Student: The target is the bacterial cell division protein ZapA: MSREIEVQITGKKFVFQLADDVQPEEFLQVVEYVENKINKIKSRMNELDSLKLGLLTSINIAQDLFSLKKENEKLAQILGRIDTLLSPESEDGKLTVSLSS

The starting nanobody, numbered sequentially like the target, is: EVQLLESGGGLVQPGGSLRLSCAASGRTSSIYSYGWFRQAPGKGREFVATISVRSSLTYYGDSVKGRFTISRDNSKNTAYLQMNSLRAEDTAVYYCAASDRPGGVYLSESGYAYWGQGTQVTVSS

Predicted starting complex, target first:
């Protein structure tokens, strides 16, 4: 079930349609993150037109995304190496956790 | 520590207006957002509105959208709630809250570390 969310950003009102699996608070935190990125770029650079500001903001967010993807890949490799060290007891390719401390 | 002091509550007729203020003191540089909540007799505390200190983001509960306006003055460490077109259902104790969490604004009580004592708003029907 979709829900509408009305927010005010940069003095303008926007209405978004949220998918059922998106909580309003989570969405608002995304909006805050994006606005903070925009403001950081504005504080570092002379006046930019809206297109350039949007493109630079998008690239900056994409850099964060790719950094996170690389960290996830590193974590997956670490978990795979641990699983290999435990492989004599592994079954069906699943990690069996007997005990953790 | 942050202290919050609400003012501006009172009695008003339906259709009337009130403006609430929330003055923050103490470690005000740690505040990332202000929120307004309200509690009617016999009910739980309800989210009303929130505003980011660092961005322009505002958000309103469905029951007050279009009638209430949240604003802030960072130079005075003060948040405001302009309440227009008041109804009997708006009768409640209104609480100002402040968050020291850098994630922005929050819709639940748990996002806010600091709370005022509350101010009564009564709309006669």
């Amino acid at each position: 079930m979709s829900r509408e969310i009305e927010v005010q950003i940069t003095g303008k009102k926007f209405v978004f349609q949220l998918a059922d699996d998106v909580q309003p608070e989570e969405f608002l935190q995304v909006v805050e993150y994006v606005e903070n990125k925009i403001n950081k770029i504005k504080s570092r650079m002379n006046e930019l037109d809206s297109l350039k500001l949007g493109l630079l903001t998008s690239i900056n967010i994409a850099q964060d995304l790719f950094s996170l993807k690389k960290e996830n890949e590193k974590l997956a490799q670490i978990l795979g190496r641990i699983d290999t060290l435990l492989s004599p007891e592994s079954e069906d390719g699943k990690l069996t956790v007997s005990l953790s401390s | 520590e942050v202290q919050l002091l609400e003012s501006g509550g009172g009695l008003v007729q339906p259709g009337g207006s009130l403006r609430l203020s929330c003055a923050a003191s103490g470690r005000t540089s740690s505040i990332y957002s202000y929120g307004w909540f309200r509690q009617a007799p016999g009910k739980g505390r309800e989210f009303v509105a929130t505003i980011s200190v660092r961005s322009s983001l505002t958000y309103y509960g469905d029951s007050v959208k279009g009638r209430f306006t949240i604003s802030r003055d960072n130079s005075k460490n003060t948040a405001y709630l302009q309440m227009n077109s008041l109804r009997a259902e708006d009768t409640a104790v209104y609480y100002c809250a402040a968050s020291d969490r850098p994630g922005g604004v929050y819709l639940s009580e748990s996002g806010y570390a600091y709370w005022g004592q509350g101010t009564q708003v009564t709309v006669s029907s």

Where does it sit?

Tutor: Across a ZapA helix, around Leu28 and Glu32, and the neighbouring strand carrying Ile5 and Val7. The binder's CDR2 reaches both, while CDR3 lies against the helix. Every structure and outcome here is computed, and none is measured.

Student: With that as the reference, what does L57Y do?

Tutor: Binder Leu57 nestles among target Val7, Leu28, Val31 and Glu32. With tyrosine, predicted affinity is far lower and no reliable pose emerges. The ring is probably too bulky for this hollow.

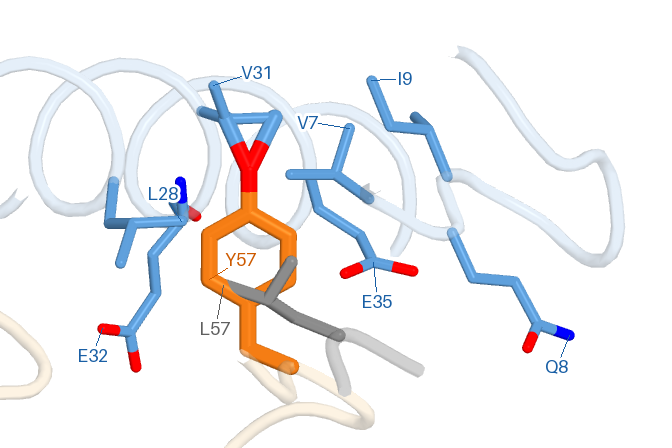
L57Y, with the old side chain gray, the new one orange, and target residues including Val7, Leu28 and Val31 blue. Each close-up shows one of several predicted models, with close polar atoms joined by dashes; some don't hold up in repeat predictions, and the text doesn't count them.

Student: And T58R+Y106R?

Tutor: Binder Thr58 grazes target Val7 and Gln8, while Tyr106 rests on target Glu25. This candidate is predicted to bind worse. Its placement is uncertain, and neither arginine can be blamed individually.

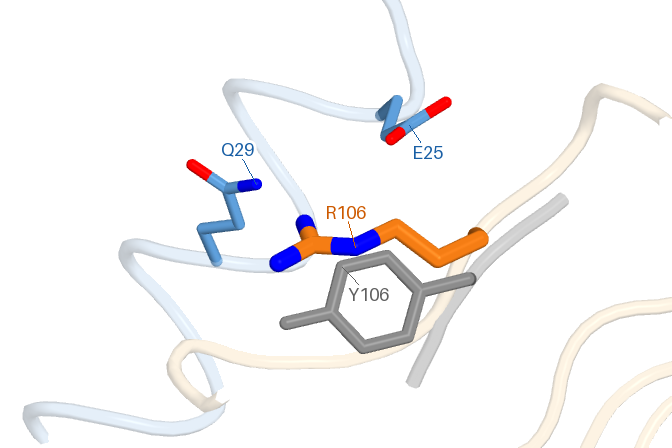
Y106R beside target Glu25 and Gln29.

Student: What about V105Y?

Tutor: Binder Val105 touches target Leu28. Predicted affinity is much lower, with no dependable pose. There may be too little room against the helix for a ring.

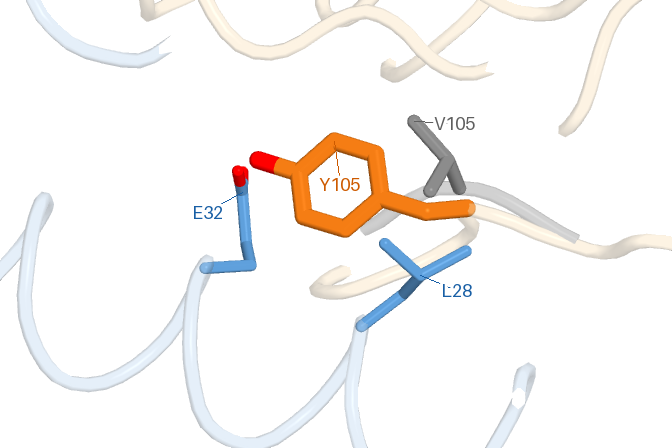
V105Y overlaid on the reference pose, with target Leu28 and Glu32.

Student: How does S55G fare?

Tutor: Binder Ser55 hydrogen-bonds to ZapA's Glu32 and touches its Glu35. The glycine version is predicted to bind worse and cannot be placed reliably. Losing the hydroxyl and loosening the loop could both contribute.

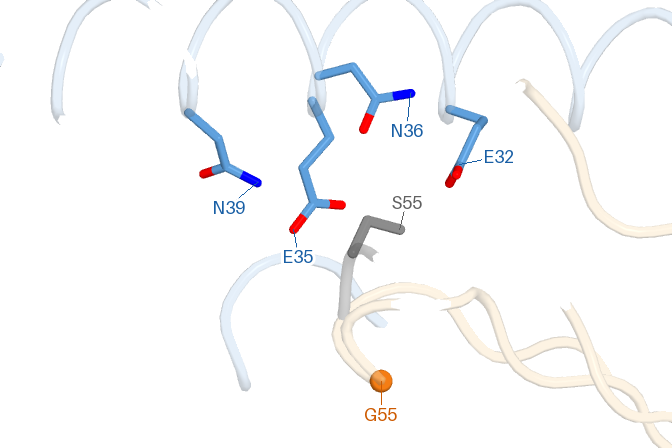
S55G overlaid on the reference pose, with target Glu32 and Glu35.

Student: Suppose we take V105N+Y106H?

Tutor: The original pair meets target Leu28 and Glu25, respectively. Predicted affinity is far lower, and the pose is unresolved. Polar asparagine may suit the leucine poorly, though histidine could also matter.

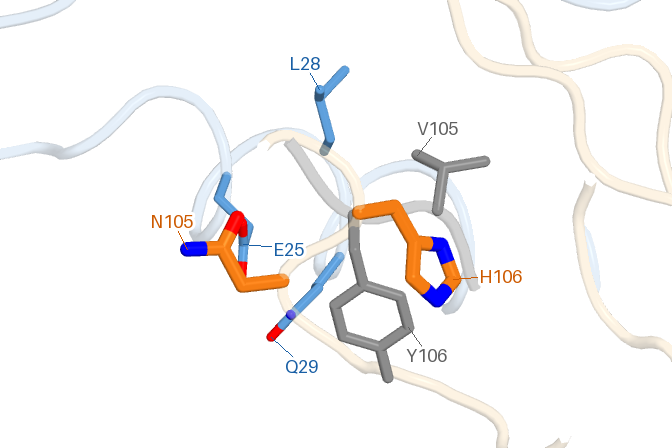
V105N+Y106H overlaid on the reference pose, with target Glu25, Leu28 and Gln29.

Student: What happens with Y59P?

Tutor: Binder Tyr59 spans target Ile5 and Leu28. The candidate is predicted to bind much worse, without a settled pose. Proline removes the bridging ring and may distort the backbone.

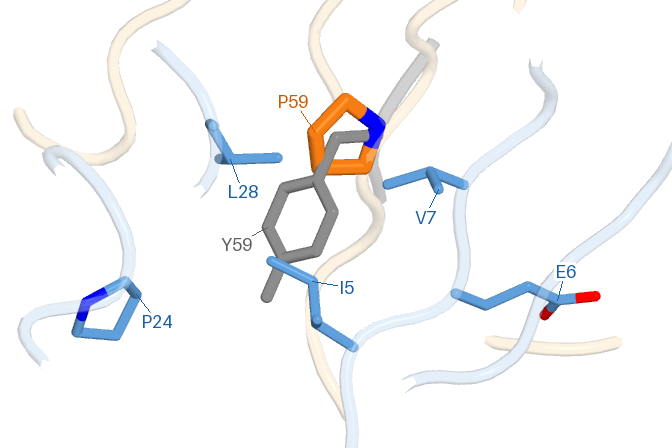
Y59P near target Ile5 and Leu28.

Student: And S55H?

Tutor: This replaces the serine bonded to target Glu32. Predicted affinity is far lower. No trustworthy contacts emerge, but histidine's ring plausibly crowds the helix.

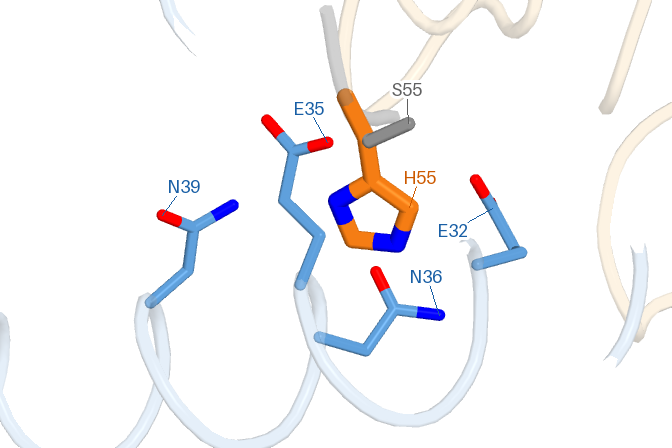
S55H overlaid on the reference pose, with target Glu32, Glu35 and Asn36.

Student: What does Y106A do?

Tutor: It removes the ring lying on target Glu25. Predicted affinity is lower and the placement doubtful, suggesting that the ring supplies useful packing.

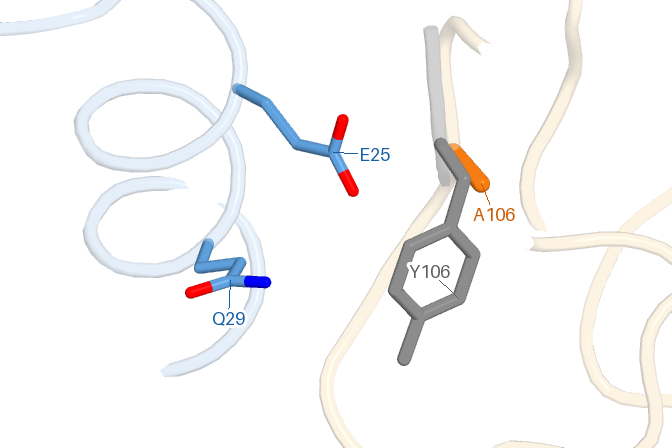
Y106A beside target Glu25 and Gln29.

Student: How about V105D?

Tutor: Aspartate replaces the valine against target Leu28. This is predicted to bind far worse, with no clear pose. A negative charge probably fits badly beside leucine on an acidic helix.

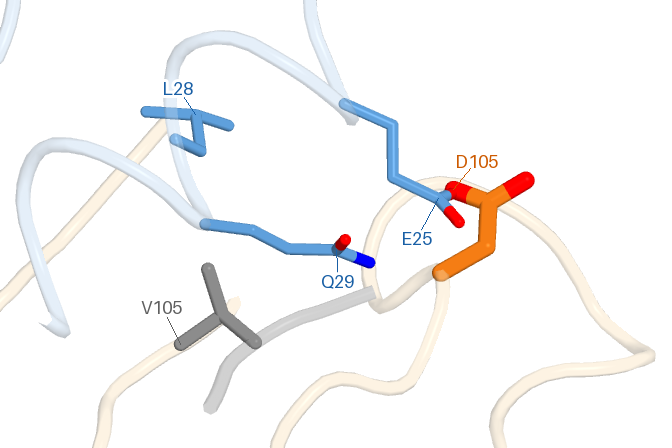
V105D overlaid on the reference pose, with target Glu25 and Leu28.

Student: And Y32K, in CDR1?

Tutor: Binder Tyr32 has no consistent contact with ZapA. Predicted affinity is higher, making this the reference. Lys32 has none either, but binder Arg54 now touches target Asn36 and forms a backbone hydrogen bond to target Asn39, while binder Lys65 makes a salt bridge with target Glu6. Positive charge might complement this acidic site, but the contacts offer no direct explanation.

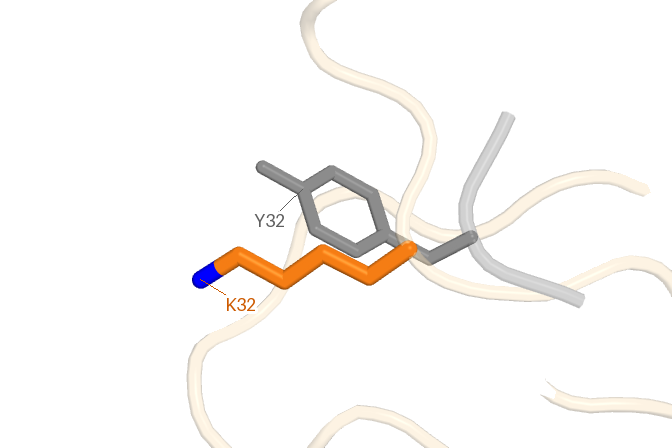
Y32K, with no target residue near enough to draw.

Student: What comes of Y59G?

Tutor: It deletes the side chain covering target Ile5 and Leu28. Predicted affinity is much lower, with no credible pose, presumably because that hydrophobic patch loses its partner.

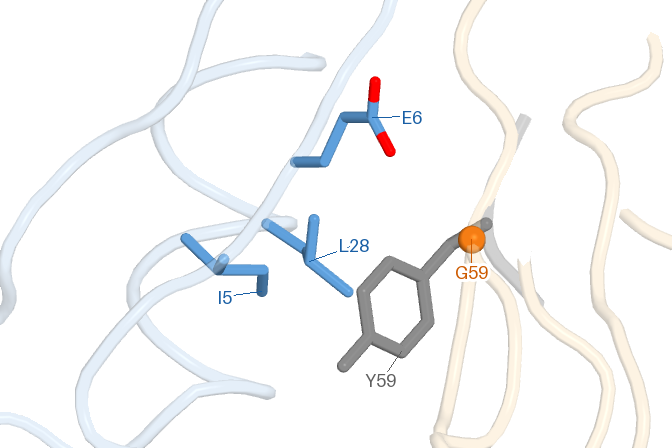
Y59G near target Ile5, Glu6 and Leu28.

Student: And T58I?

Tutor: Binder Thr58 only brushes target Gln8. The candidate is predicted to bind better and becomes the reference. Ile58 packs against that glutamine, and their backbones hydrogen-bond. Binder Ser56 and Tyr59 add packing with target Thr10 and Glu6, respectively, and binder Ser108 bonds to target Glu25. Isoleucine favors extended backbones, so it may steady the pairing with ZapA's strand.

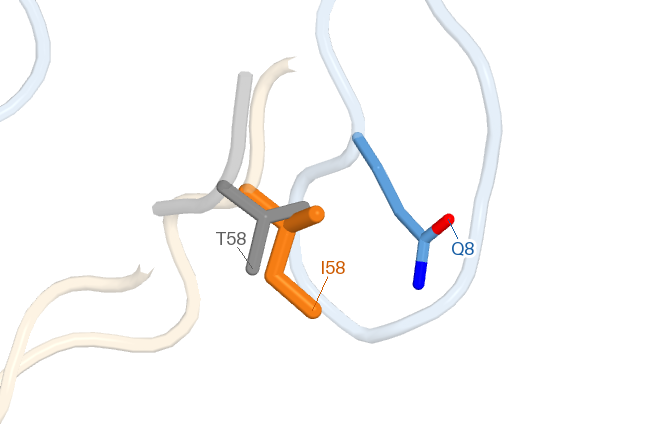
T58I beside target Gln8.

Student: How does Y59Q compare?

Tutor: Binder Tyr59 now covers target Ile5, Glu6 and Leu28. Glutamine gives far lower predicted affinity. It still touches both hydrophobic residues and bonds to Glu6's backbone, but binder Ile58 loses its backbone pairing, and binder Ser56 shifts from target Thr10 to Gln8. The ring may help hold CDR2 in position.

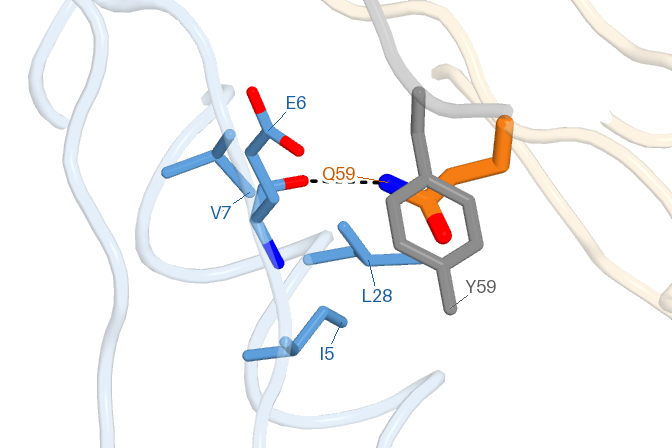
Y59Q among target Ile5, Glu6, Val7 and Leu28.

Student: What about Y59L+L107M?

Tutor: Besides that tyrosine, this replaces binder Leu107, which contacts target Pro24, Glu25 and Leu28 and bonds to Glu25 through its backbone. The pair is predicted to bind much worse, leaving the pose uncertain. Both replacements are hydrophobic, so shape probably matters, though their effects cannot be separated.

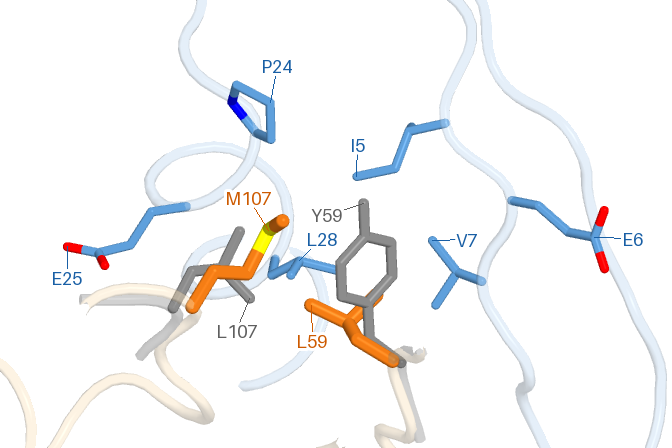
Y59L+L107M overlaid on the reference pose, with target Ile5, Pro24, Glu25 and Leu28.

Student: And S29D+L57I?

Tutor: Binder Ser29 has no lasting target contact, while Leu57 fills the hollow between strand and helix. Predicted affinity is lower. Ile57 keeps target Val31 and Glu32 but loses Val7 and Leu28. Binder Arg54 trades its bond to target Asn39 for a salt bridge with Glu32, and in CDR3 Val105 loses packing while Tyr106 gains some. Isoleucine may fill the hollow less well, but binder Asp29, though still out of contact, could contribute through its charge.

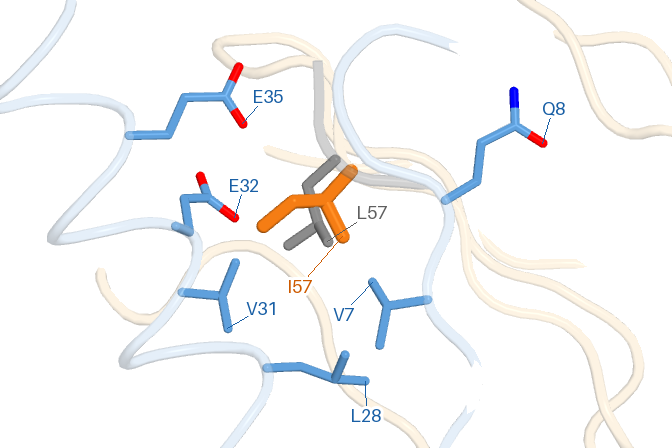
L57I among target Val7, Leu28, Val31 and Glu32.

Student: What does Y59I give?

Tutor: It replaces the ring over target Ile5, Glu6 and Leu28. Predicted affinity is far lower. Ile59 reaches target Val7 and Leu28 instead, and binder Val105 loses its hold on target Gln29 and Glu32. Hydrophobicity apparently cannot substitute for tyrosine's reach and flat shape.

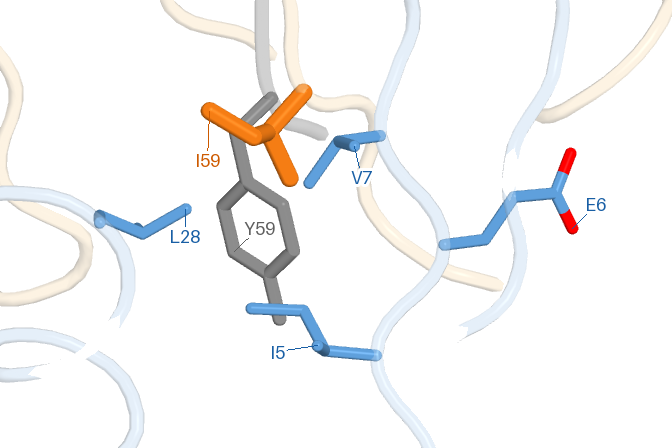
Y59I near target Ile5, Val7 and Leu28.

Student: How about V53T+S55T?

Tutor: Binder Val53 has no regular target contact, and Ser55 bonds to ZapA's Glu32 and touches its Glu35. This candidate is predicted to bind better and takes over as the reference. Thr55 keeps the bond and packs against target Glu32, Glu35 and Asn36, while binder Thr53 gains no steady partner. The extra methyl at 55 plausibly improves the fit, but neither change is tested alone.

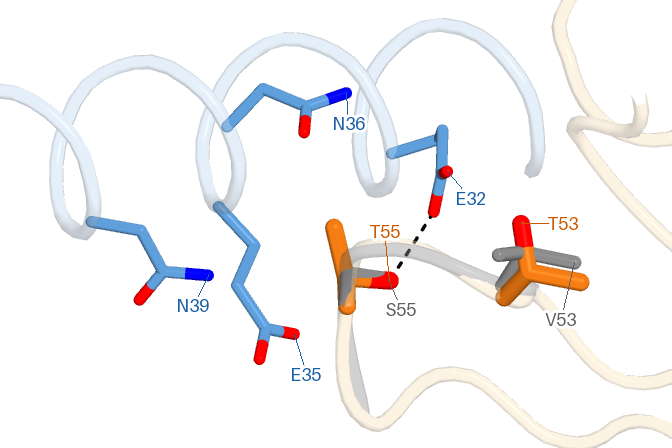
V53T+S55T with target Glu32, Glu35 and Asn36.

Student: And T55N?

Tutor: It replaces the threonine fitted against those three helix residues. Predicted affinity is lower. Asn55 still touches target Glu35 and bonds to target Asn36 and the backbone of Glu32, but both it and binder Val105 stop packing against Glu32. A compact hydroxyl side chain seems more valuable here than an additional hydrogen bond.

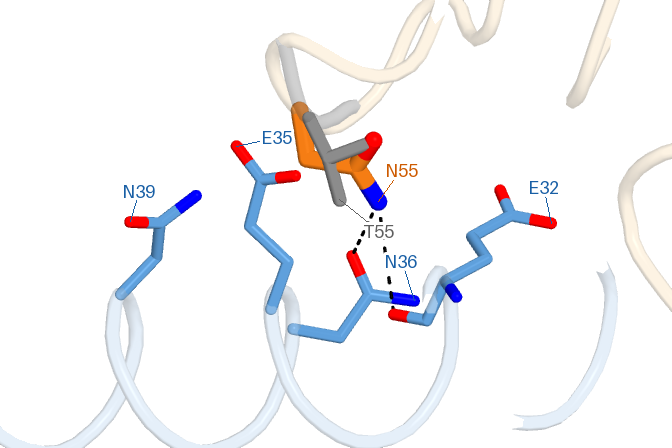
T55N beside target Glu32, Glu35 and Asn36.

Student: What happens with L57D?

Tutor: In this reference, binder Leu57 contacts target Val7, Val31 and Glu32. The candidate is predicted to bind far worse and has no reliable placement. Aspartate would probably bury a charge between valines and next to a glutamate.

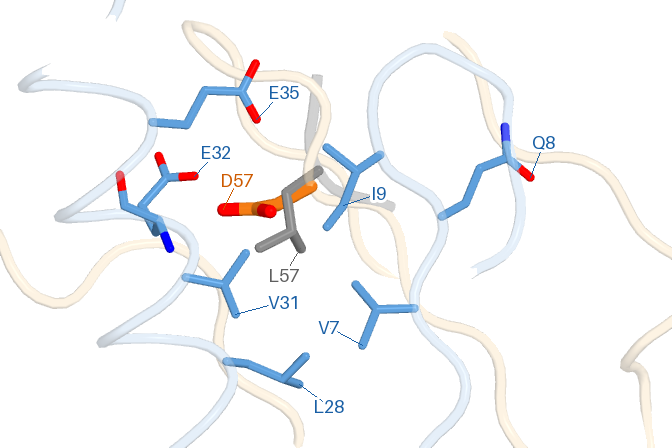
L57D overlaid on the reference pose, with target Val7, Val31 and Glu32.

Student: Which design is best overall?

Tutor: The one carrying Y32K+V53T+S55T+T58I, with a confidently modelled interface and far higher predicted affinity than the start: EVQLLESGGGLVQPGGSLRLSCAASGRTSSIKSYGWFRQAPGKGREFVATISTRTSLIYYGDSVKGRFTISRDNSKNTAYLQMNSLRAEDTAVYYCAASDRPGGVYLSESGYAYWGQGTQVTVSS

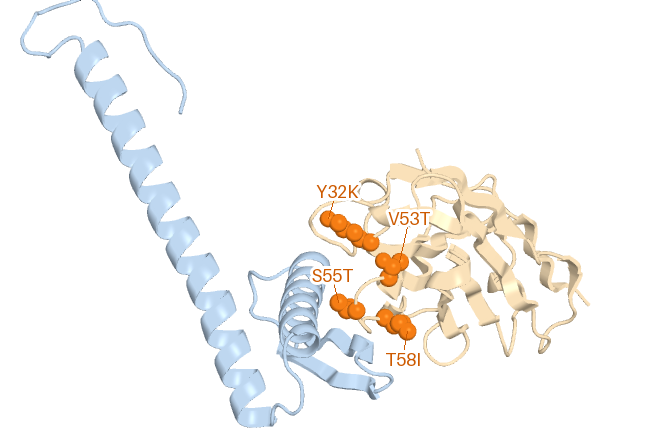
The final complex, with ZapA pale blue, the binder pale orange and the changed side chains as orange spheres.

Student: So what does ZapA want from a binder?

Tutor: In CDR2, the predictions favor small hydroxyl residues at 52, 55 and 56, bonding to target Glu32 and Glu35. They also favor Leu57 in the hydrophobic hollow, Ile58 paired with the strand, and Tyr59 bridging strand and helix. In CDR3, they favor keeping compact Val105, aromatic Tyr106 and hydrophobic Leu107 around target Glu25 and Leu28. Binder Lys32 appears to help indirectly.

They argue against replacing the binder's Tyr59, putting aromatic bulk or negative charge at 57 or 105, trimming Tyr106 to alanine, or using glycine, histidine or asparagine at 55.